The target is a peptidylprolyl isomerase.

Target sequence: MLCLVCPQAKEGFTETSSGLQYKVLQEGSGENPTTGQMIAADYTGWLEDFESDKKFDSSRDRRQPLKFQVGIGKVIKGWDEALLDMKVGERRQIVVPPSLGYGSRSIGPIPAGSTLYFDVELKSIGAR

Starting minibinder sequence: EENFEKYPLPMGLLERNIIIDGKDYRIEIWVNRGEFYLFLEDIDGTVVYSFVTKSRKMYEDFKKATDNKSHIKAYEKYKKLNQ

The two are predicted to dock like this:
Amino acid sequence: MLCLVCPQAKEGFTETSSGLQYKVLQEGSGENPTTGQMIAADYTGWLEDFESDKKFDSSRDRRQPLKFQVGIGKVIKGWDEALLDMKVGERRQIVVPPSLGYGSRSIGPIPAGSTLYFDVELKSIGAR
Amino acid sequence: EENFEKYPLPMGLLERNIIIDGKDYRIEIWVNRGEFYLFLEDIDGTVVYSFVTKSRKMYEDFKKATDNKSHIKAYEKYKKLNQ
Repeated sequence: MLCLVCPQAKEGFTETSSGLQYKVLQEGSGENPTTGQMIAADYTGWLEDFESDKKFDSSRDRRQPLKFQVGIGKVIKGWDEALLDMKVGERRQIVVPPSLGYGSRSIGPIPAGSTLYFDVELKSIGAR
Repeated sequence: EENFEKYPLPMGLLERNIIIDGKDYRIEIWVNRGEFYLFLEDIDGTVVYSFVTKSRKMYEDFKKATDNKSHIKAYEKYKKLNQ
């Protein structure tokens, strides 16, 4: 039975007030990171849908998690929102609308106005 | 000193408010695989001008800038160099 009045959220996903959508694939434990902390995250990103032919990047292919300070705009808004709400070991699929992504910016492999699909896992806090 | 060539996903480095001819804009500098992107955005978030450079000095000059005059000076310098 298809939902006739389904919100814009992808099936099985939760939409936050910002418009970010997420689905928890694996629960984590412990504390959430706080703004400014160094974290390490694994990810795969696609331009169309999860697991599509349009993968544009993956830390897993390099076997090297991405390390950065969370919550300070080093990454797109959707990433900062999601990772601040995750615990170590948590893995999510997130759908990032342009307003929470790169907006009208065209940068690297990502066209302006892109909706982005990421599989993201928080590996550590403090990058240790 | 950060190794910006290690950032495989586009990452934000800084943002600055800038007023040009009485109009408010935002400058954002991002990095992707050793390339520095400058975006000039209007108040709606629309990119109205941009360029890419391998010059880390562009980022460093904006990082040092502390007021609107210095932001404009840096912007005009690198706009000219990248036209």

All structures and binding effects described here are computed rather than measured.

## Candidate 1: Leu9→Ile

In the starting design, which serves as the first reference, the binder's loop residue Leu9 rests against the target's Tyr43, Leu66 and Trp79. The predicted effect of Leu9→Ile on binding is essentially no change. Isoleucine meets the same three residues, so this hydrophobic site seems to accept either branching pattern. The reference keeps leucine.

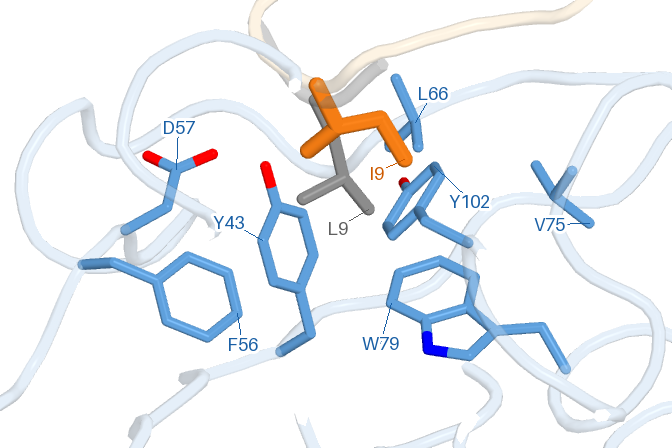
Leu9→Ile near the target's Tyr43, Leu66 and Trp79, with the old side chain gray, the new one orange and target residues blue. Only one of the repeated predictions is pictured each time, with dashes for its possible hydrogen bonds; the text goes by what most predictions agree on, which may be fewer bonds.

## Candidate 2: Trp30→Ile

Trp30, on the binder's second strand, lies against the target's Tyr102, Arg105 and Ile107. The Trp30→Ile variant's predicted affinity sinks below that of the reference. Only the Ile107 contact survives, probably because a compact aliphatic group cannot span the surface that the broad indole ring covers. Tryptophan stays.

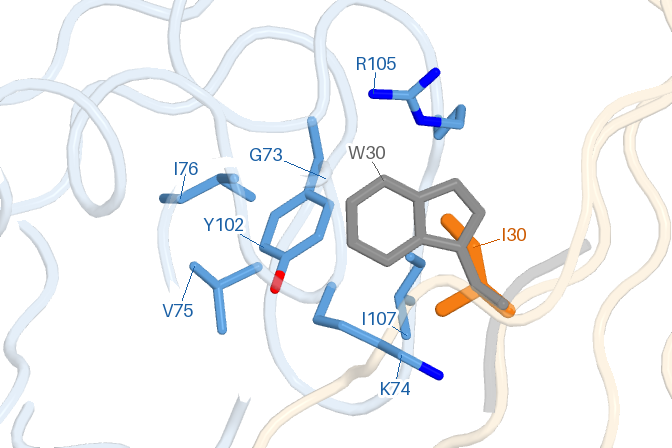
Trp30→Ile beside the target's Ile76, Tyr102, Arg105 and Ile107.

## Candidate 3: Tyr37→Thr

On the binder's third strand, Tyr37 leans on the target's Ile107 and hydrogen-bonds to the backbone of Gly108. It would seem that Tyr37→Thr leaves predicted affinity lower. Threonine only grazes Ile107 and makes no bond to Gly108, which suggests that it is too short to reach this target loop. The edit is dropped.

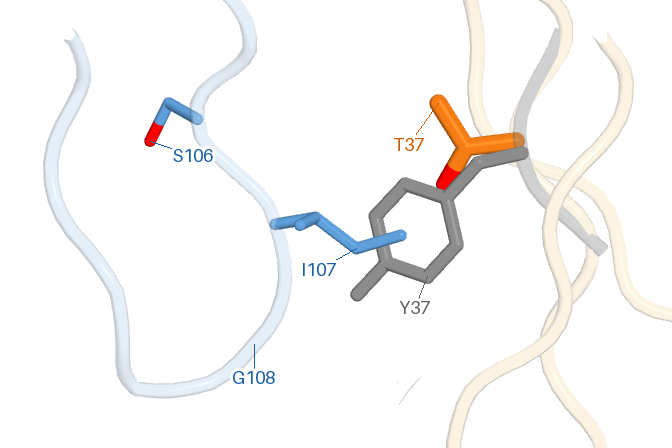
Tyr37→Thr beside the target's Ser106, Ile107 and Gly108.

## Candidate 4: Pro8→Gln

The binder's loop residue Pro8 touches the target's Arg62 and Leu66. In terms of modelled binding, Pro8→Gln makes the binder superior to the reference, and the edit is carried forward.

Glutamine retains only the Arg62 contact, and the binder's Arg33 loses its salt bridge with the target's Asp57. The neighbouring binder residues gain, however: Leu9 reaches the target's Phe118, and Pro10 its Ile110. Proline restricts the backbone, so removing it may let the loop settle more closely into the hydrophobic site.

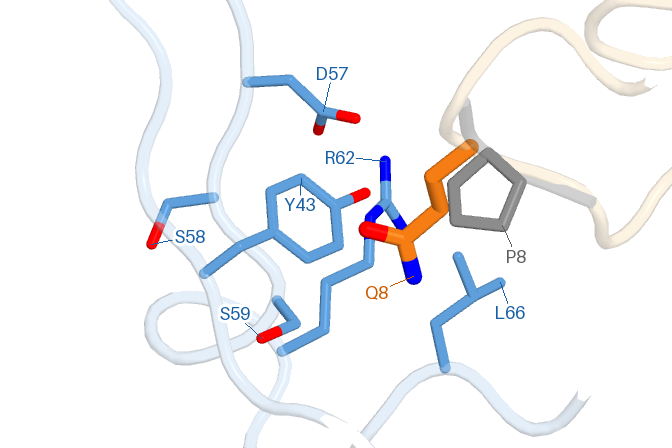
Pro8→Gln near the target's Asp57, Arg62 and Leu66.

## Candidate 5: Asn32→Lys

Asn32, on the binder's second strand, now only brushes the target's Ile107, Gly108 and Pro109. Introducing Asn32→Lys is expected to lower binding. Lysine settles against Ile107, but the binder's Pro10 loses the target's Ile110. The longer, charged side chain may disturb the fit of this largely nonpolar target loop. Asparagine is retained.

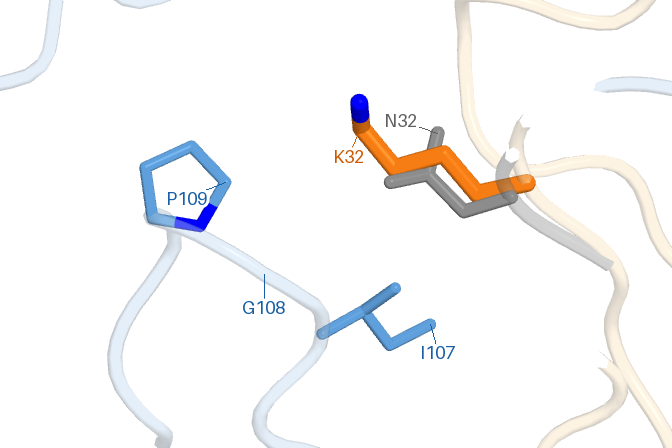
Asn32→Lys beside the target's Ile107, Gly108 and Pro109.

## Candidate 6: Arg33→Lys

In the reference, the binder's loop residue Arg33 makes only glancing contact with the target's Asp57. The model suggests that Arg33→Lys leaves affinity lower than before, so arginine stays. Lysine finds no lasting partner, while the binder's Pro10 and Met11 lose the target's Ile110 and Val75, respectively. The charge is conserved, and the faint original contact does not readily explain these wider effects.

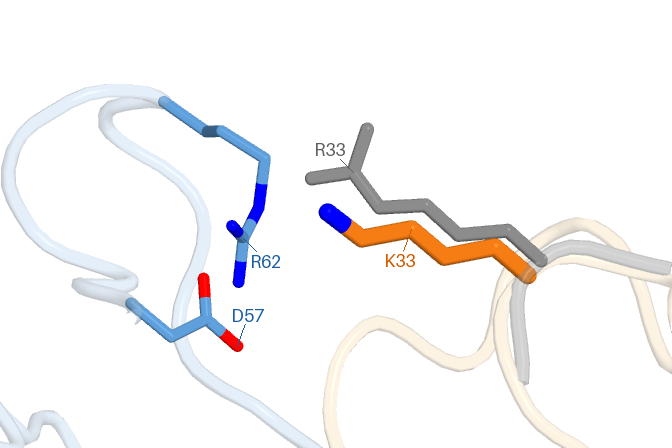
Arg33→Lys near the target's Asp57 and Arg62.

## Candidate 7: Gln8→Ile/Arg33→Glu

The binder's Gln8 lies against the target's Arg62, and its Arg33 skims Asp57. The computed binding call for Gln8→Ile/Arg33→Glu is a large loss, and neither edit is kept.

The binder shifts on the target. Ile8 enters the site formed by the target's Tyr43, Leu66, Val75 and Trp79, with backbone hydrogen bonds to Ile76 and Tyr102, while Glu33 bonds to the backbone of the target's Gly103. The binder's Pro10 and Met11 again lose Ile110 and Val75. A hydrophobic residue at position 8 may compete for the site that Leu9 normally fills, although the charge reversal could also be responsible.

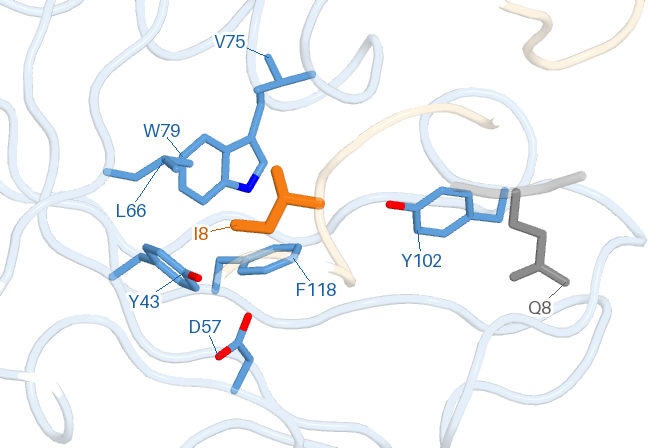
Gln8→Ile near the target's Tyr43, Leu66, Val75 and Trp79, with the old binder laid onto the new pose.

## Candidate 8: Gln8→Ser

This edit shortens the binder's Gln8, whose one partner is the target's Arg62. The Gln8→Ser variant's predicted affinity rises above that of the reference. Serine hydrogen-bonds to both Asp57 and Arg62 of the target, so a small polar group plausibly suits this charged edge of the site. The variant becomes the reference.

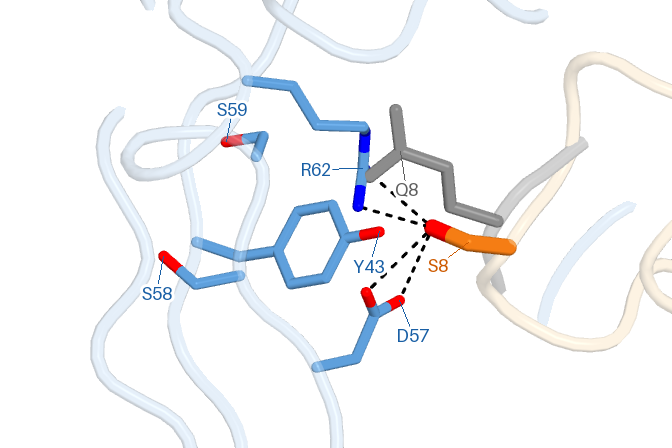
Gln8→Ser near the target's Tyr43, Asp57 and Arg62.

## Candidate 9: Glu28→Arg/Val47→Ile

Glu28, on the binder's second strand, forms a salt bridge with the target's Arg105. The binder's loop residue Val47 touches Ser104 and Arg105 and makes a backbone hydrogen bond to Ser104. It would seem that Glu28→Arg/Val47→Ile leaves predicted affinity much lower, and the pair is discarded.

Arg28 places a positive charge beside Arg105, and Ile47 keeps its packing but not the hydrogen bond. The binder's Trp30 also loses Arg105, and its Gly45 no longer bonds to Ser104. Charge repulsion is the likelier cause, though the edits are not tested separately.

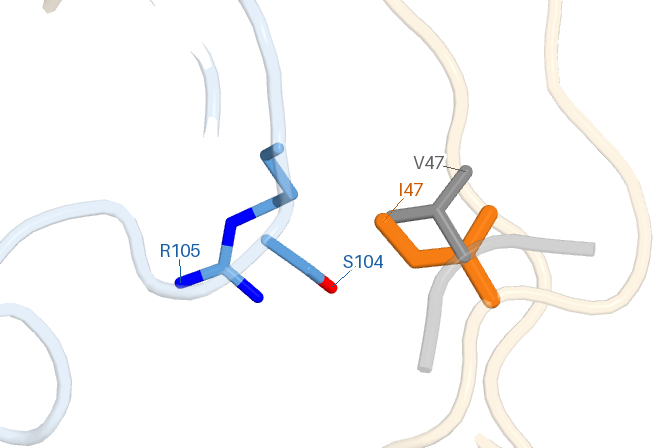
Val47→Ile beside the target's Ser104 and Arg105.

## Candidate 10: Arg33→Trp/Phe39→Tyr

The binder's Arg33 lightly touches the target's Phe56 and Asp57, while Phe39, on its third strand, lies against Arg105 and Ile107. In terms of modelled binding, Arg33→Trp/Phe39→Tyr makes the binder far inferior to the reference, which stands.

Trp33 meets the target's Arg62, and Tyr39 exchanges Ile107 for Ser106, hydrogen-bonding to its backbone. The binder's Ser8 gains a bond to the target's Tyr43, but its Tyr7 and Met11 lose Leu66, and its Pro10 loses Ile110. The new contacts apparently do not repay the lost hydrophobic packing, and either edit could be the cause.

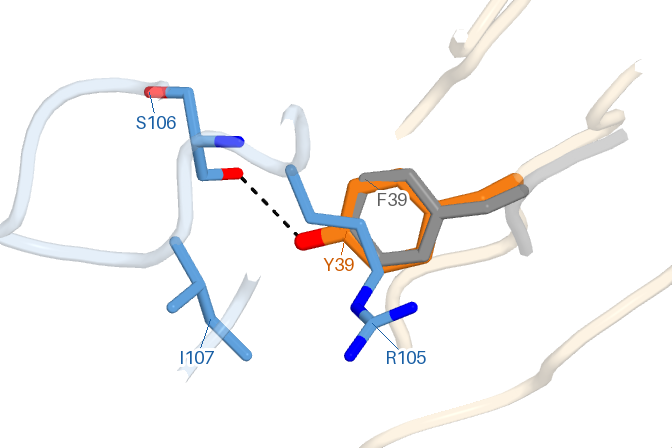
Phe39→Tyr beside the target's Arg105, Ser106 and Ile107.

## Candidate 11: Met11→Thr

Met11, on the binder's first strand, reaches the target's Leu66, Phe68, Lys74 and Val75. Introducing Met11→Thr is expected to lower binding sharply, so methionine stays.

Threonine manages only a faint contact with Lys74. The binder's Tyr7 loses the target's Leu66, and its Leu9 loses Phe118 and a backbone bond to Asp57. The binder's Arg33 regains its salt bridge with Asp57 but lies near the target's Arg62, and its Arg26 approaches the similarly charged Arg105. A short polar residue probably leaves this patch unfilled and loosens the adjoining binder loop.

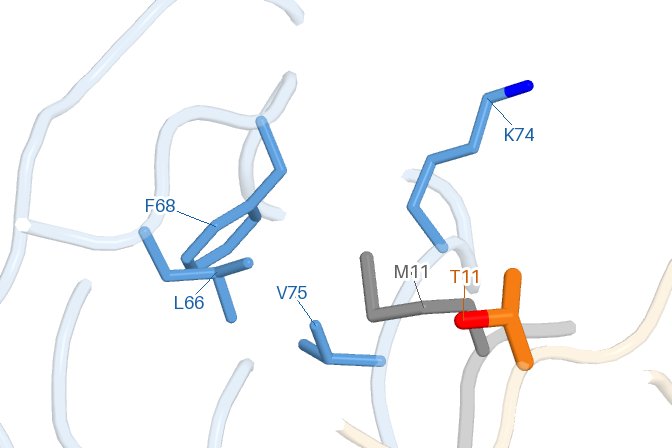
Met11→Thr near the target's Leu66, Phe68, Lys74 and Val75.

## Candidate 12: Leu9→Arg

The binder's Leu9 now sits among the target's Tyr43, Trp79 and Phe118, and its backbone hydrogen-bonds to Asp57. The model suggests that Leu9→Arg leaves affinity far lower than before.

Arginine lies against the target's Leu66 and Val75 instead. The binder's Tyr7 loses Leu66, its Pro10 loses Ile110 and a backbone bond to Tyr102, and its Arg26 nears the target's Arg105. Burying a charge among aromatic rings is likely too costly, leaving the pocket vacant. The edit is dropped.

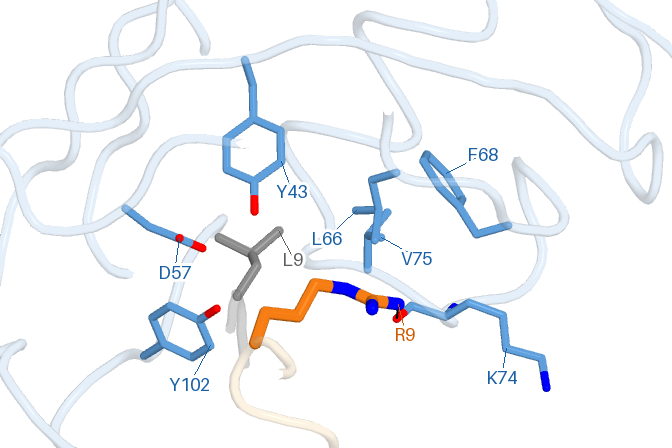
Leu9→Arg near the target's Tyr43, Asp57, Leu66 and Val75.

## Candidate 13: Met11→Leu

Here the binder's Met11, which spans the target's Leu66, Phe68, Lys74 and Val75, is exchanged for another hydrophobic residue. The computed binding call for Met11→Leu is a loss. Leucine only grazes Lys74 and Val75. Its nonpolar character may explain why the loss is milder than with threonine, but the patch seems to need methionine's unbranched reach. The reference is unchanged.

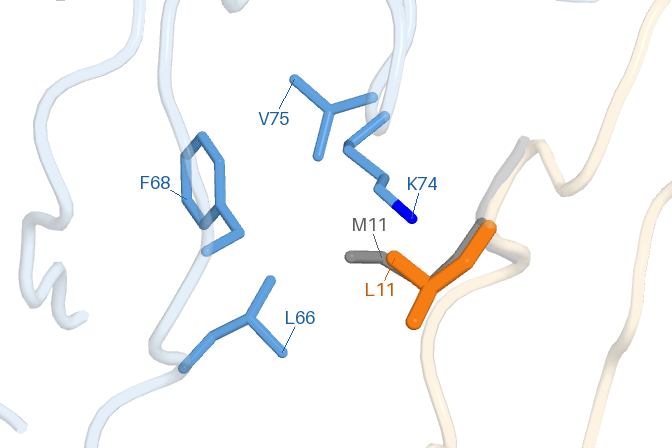
Met11→Leu near the target's Leu66, Phe68, Lys74 and Val75.

## Candidate 14: Tyr7→Phe/Glu41→Lys

The binder's loop residue Tyr7 rests on the target's Leu66, and Glu41, on its third strand, forms a salt bridge with Arg105. The Tyr7→Phe/Glu41→Lys variant's predicted affinity sinks far below that of the reference, and neither edit is kept. The complex cannot be placed reliably, so no new contacts can be assigned. Reversing a charge beside Arg105 seems more disruptive than removing a hydroxyl, but the two effects cannot be separated.

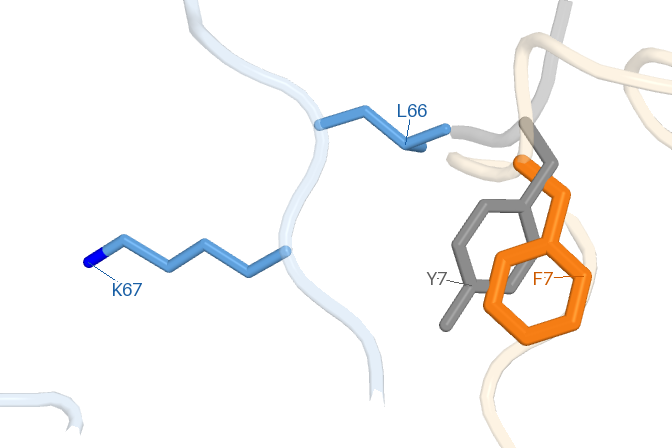
Tyr7→Phe beside the target's Leu66 and Lys67.

## Candidate 15: Leu9→Met/Pro10→Tyr

The binder's Leu9 occupies the pocket of the target's Tyr43, Trp79 and Phe118. Next to it, Pro10 touches the target's Tyr102, Ile107 and Ile110, with a backbone hydrogen bond to Tyr102. It would seem that Leu9→Met/Pro10→Tyr leaves predicted affinity much lower, and both edits are discarded.

Both new residues touch more of the target: Met9 adds Leu66 and Ile76, and Tyr10 adds Gly108 and Pro109. Yet the backbone bond from position 9 to Asp57 disappears, the binder's Tyr7 loses Leu66, its Tyr37 loses the Gly108 bond, and its Arg33 nears the target's Arg62. Extra bulk or the loss of proline's rigidity may distort the fit, though the contacts alone do not explain so large a drop.

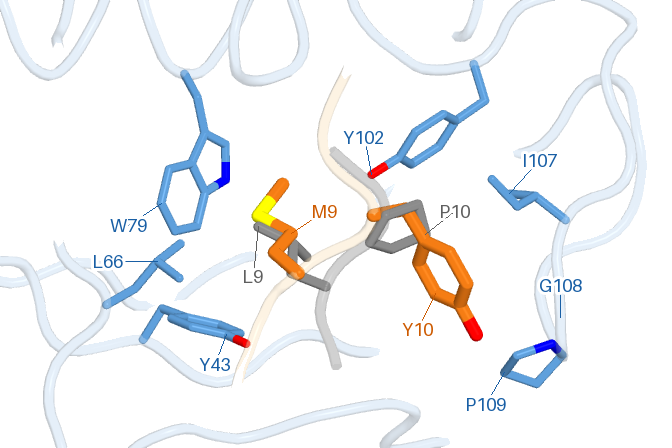
Leu9→Met/Pro10→Tyr among the target's Tyr43, Trp79, Tyr102 and Ile107.

## Candidate 16: Phe39→Thr

The ring of the binder's Phe39 lies against the target's Arg105 and Ile107. In terms of modelled binding, Phe39→Thr makes the binder far inferior to the reference. Threonine holds no stable contact with the target, the binder changes position, and its Pro10 loses the target's Ile110. The ring therefore appears to help seat the whole interface, and it is retained.

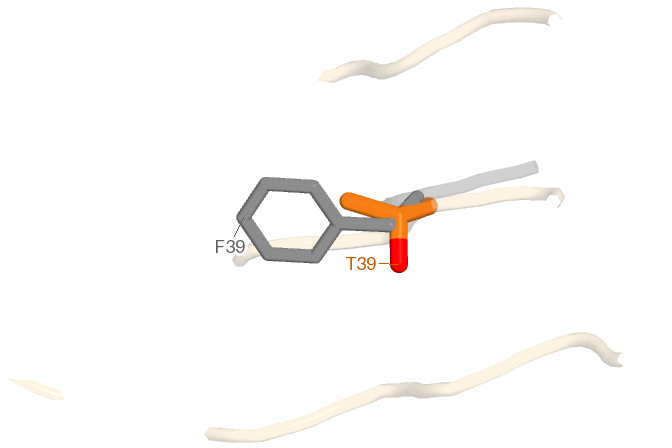
Phe39→Thr with the old binder laid onto the new pose, and no target residue near enough to be drawn.

## Candidate 17: Leu9→His

This candidate places an imidazole where the binder's Leu9 meets the target's Tyr43, Trp79 and Phe118. Introducing Leu9→His is expected to lower binding greatly. Histidine touches only the target's Leu66, and the binder's Tyr7 and Pro10 lose the same contacts as with arginine at position 9. The pocket seems to disfavor polar groups even when they are aromatic, and leucine stays.

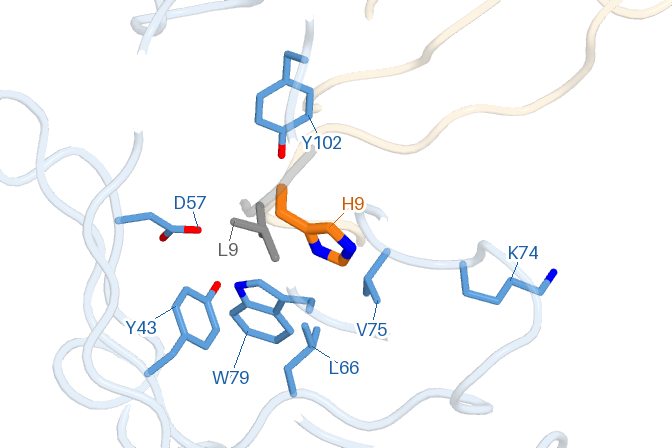
Leu9→His near the target's Tyr43, Leu66 and Trp79.

## Candidate 18: Phe39→Arg

The binder's Phe39, the partner of the target's Arg105 and Ile107, is here replaced by a charged residue. The model suggests that Phe39→Arg leaves affinity far lower than before, and the edit is dropped. No dependable bound arrangement emerges. Presumably arginine both gives up the ring's packing and brings a repelling charge toward Arg105.

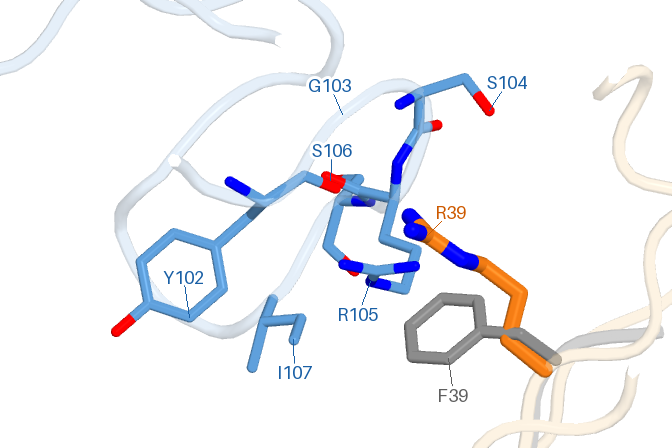
Phe39→Arg near the target's Arg105, Ser106 and Ile107, with the variant laid onto the earlier design's pose.

## Candidate 19: Ser8→His/Tyr37→His

The binder's Ser8 hydrogen-bonds to the target's Asp57 and Arg62, while its Tyr37 touches Ile107 and bonds to the backbone of Gly108. The computed binding call for Ser8→His/Tyr37→His is a gain, and both edits are carried forward.

His8 lies against Arg62 and His37 against Ile107, with none of those hydrogen bonds remaining. The contacts do not explain the gain, and neither edit can be credited alone. Since histidine keeps the Ile107 packing that threonine largely loses, a ring may matter more at position 37 than the bond to Gly108.

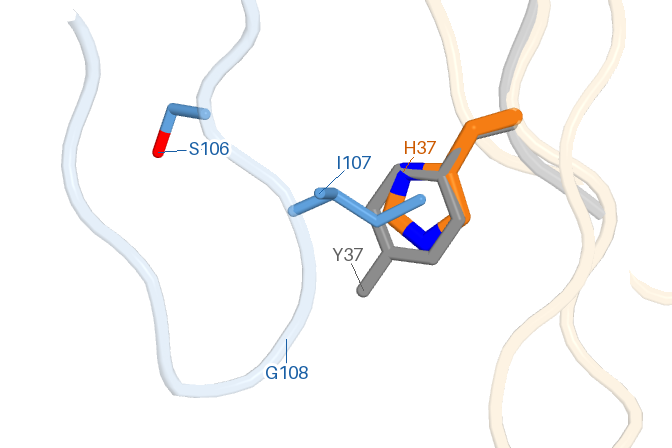
Tyr37→His beside the target's Ser106, Ile107 and Gly108.

## The resulting design

Candidate 19 is the best design overall. It differs from the start by Pro8→His/Tyr37→His, its interface is modelled with confidence, and its predicted binding is far better than the starting design's.

Final sequence: EENFEKYHLPMGLLERNIIIDGKDYRIEIWVNRGEFHLFLEDIDGTVVYSFVTKSRKMYEDFKKATDNKSHIKAYEKYKKLNQ

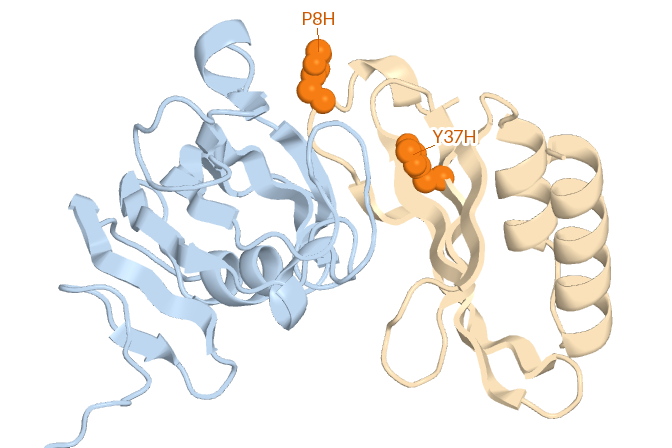
The whole final complex, with the target pale blue, the binder pale orange and the side chains that differ from the start as orange spheres.

## What the target wants from a binder

The predictions favor a hydrophobic anchor at binder positions 9 to 11. Position 9 needs an aliphatic side chain for the pocket of the target's Tyr43, Trp79 and Phe118: leucine serves, and isoleucine matches it in the starting design. Pro10 fits against the target's Tyr102, Ile107 and Ile110, while the long, flexible Met11 covers Leu66, Phe68, Lys74 and Val75. At the edge of this anchor, position 8 does better with a polar residue than with proline beside the target's Arg62.

They also favor rings on the binder's strands, namely Trp30, Phe39 and histidine or tyrosine at position 37, against the target loop bearing Arg105 and Ile107. The binder's Glu28 and Glu41 pair with Arg105, and the backbone at Gly45 and Val47 bonds to the target's Ser104.

The changes to avoid, on these predictions, are polar or charged groups at position 9, shorter side chains at position 11, small residues in place of the rings, lysine at position 32 or 33, and probably any added positive charge near the target's Arg105. New contacts count for little when they appear to come at the expense of the packing around binder positions 9 to 11.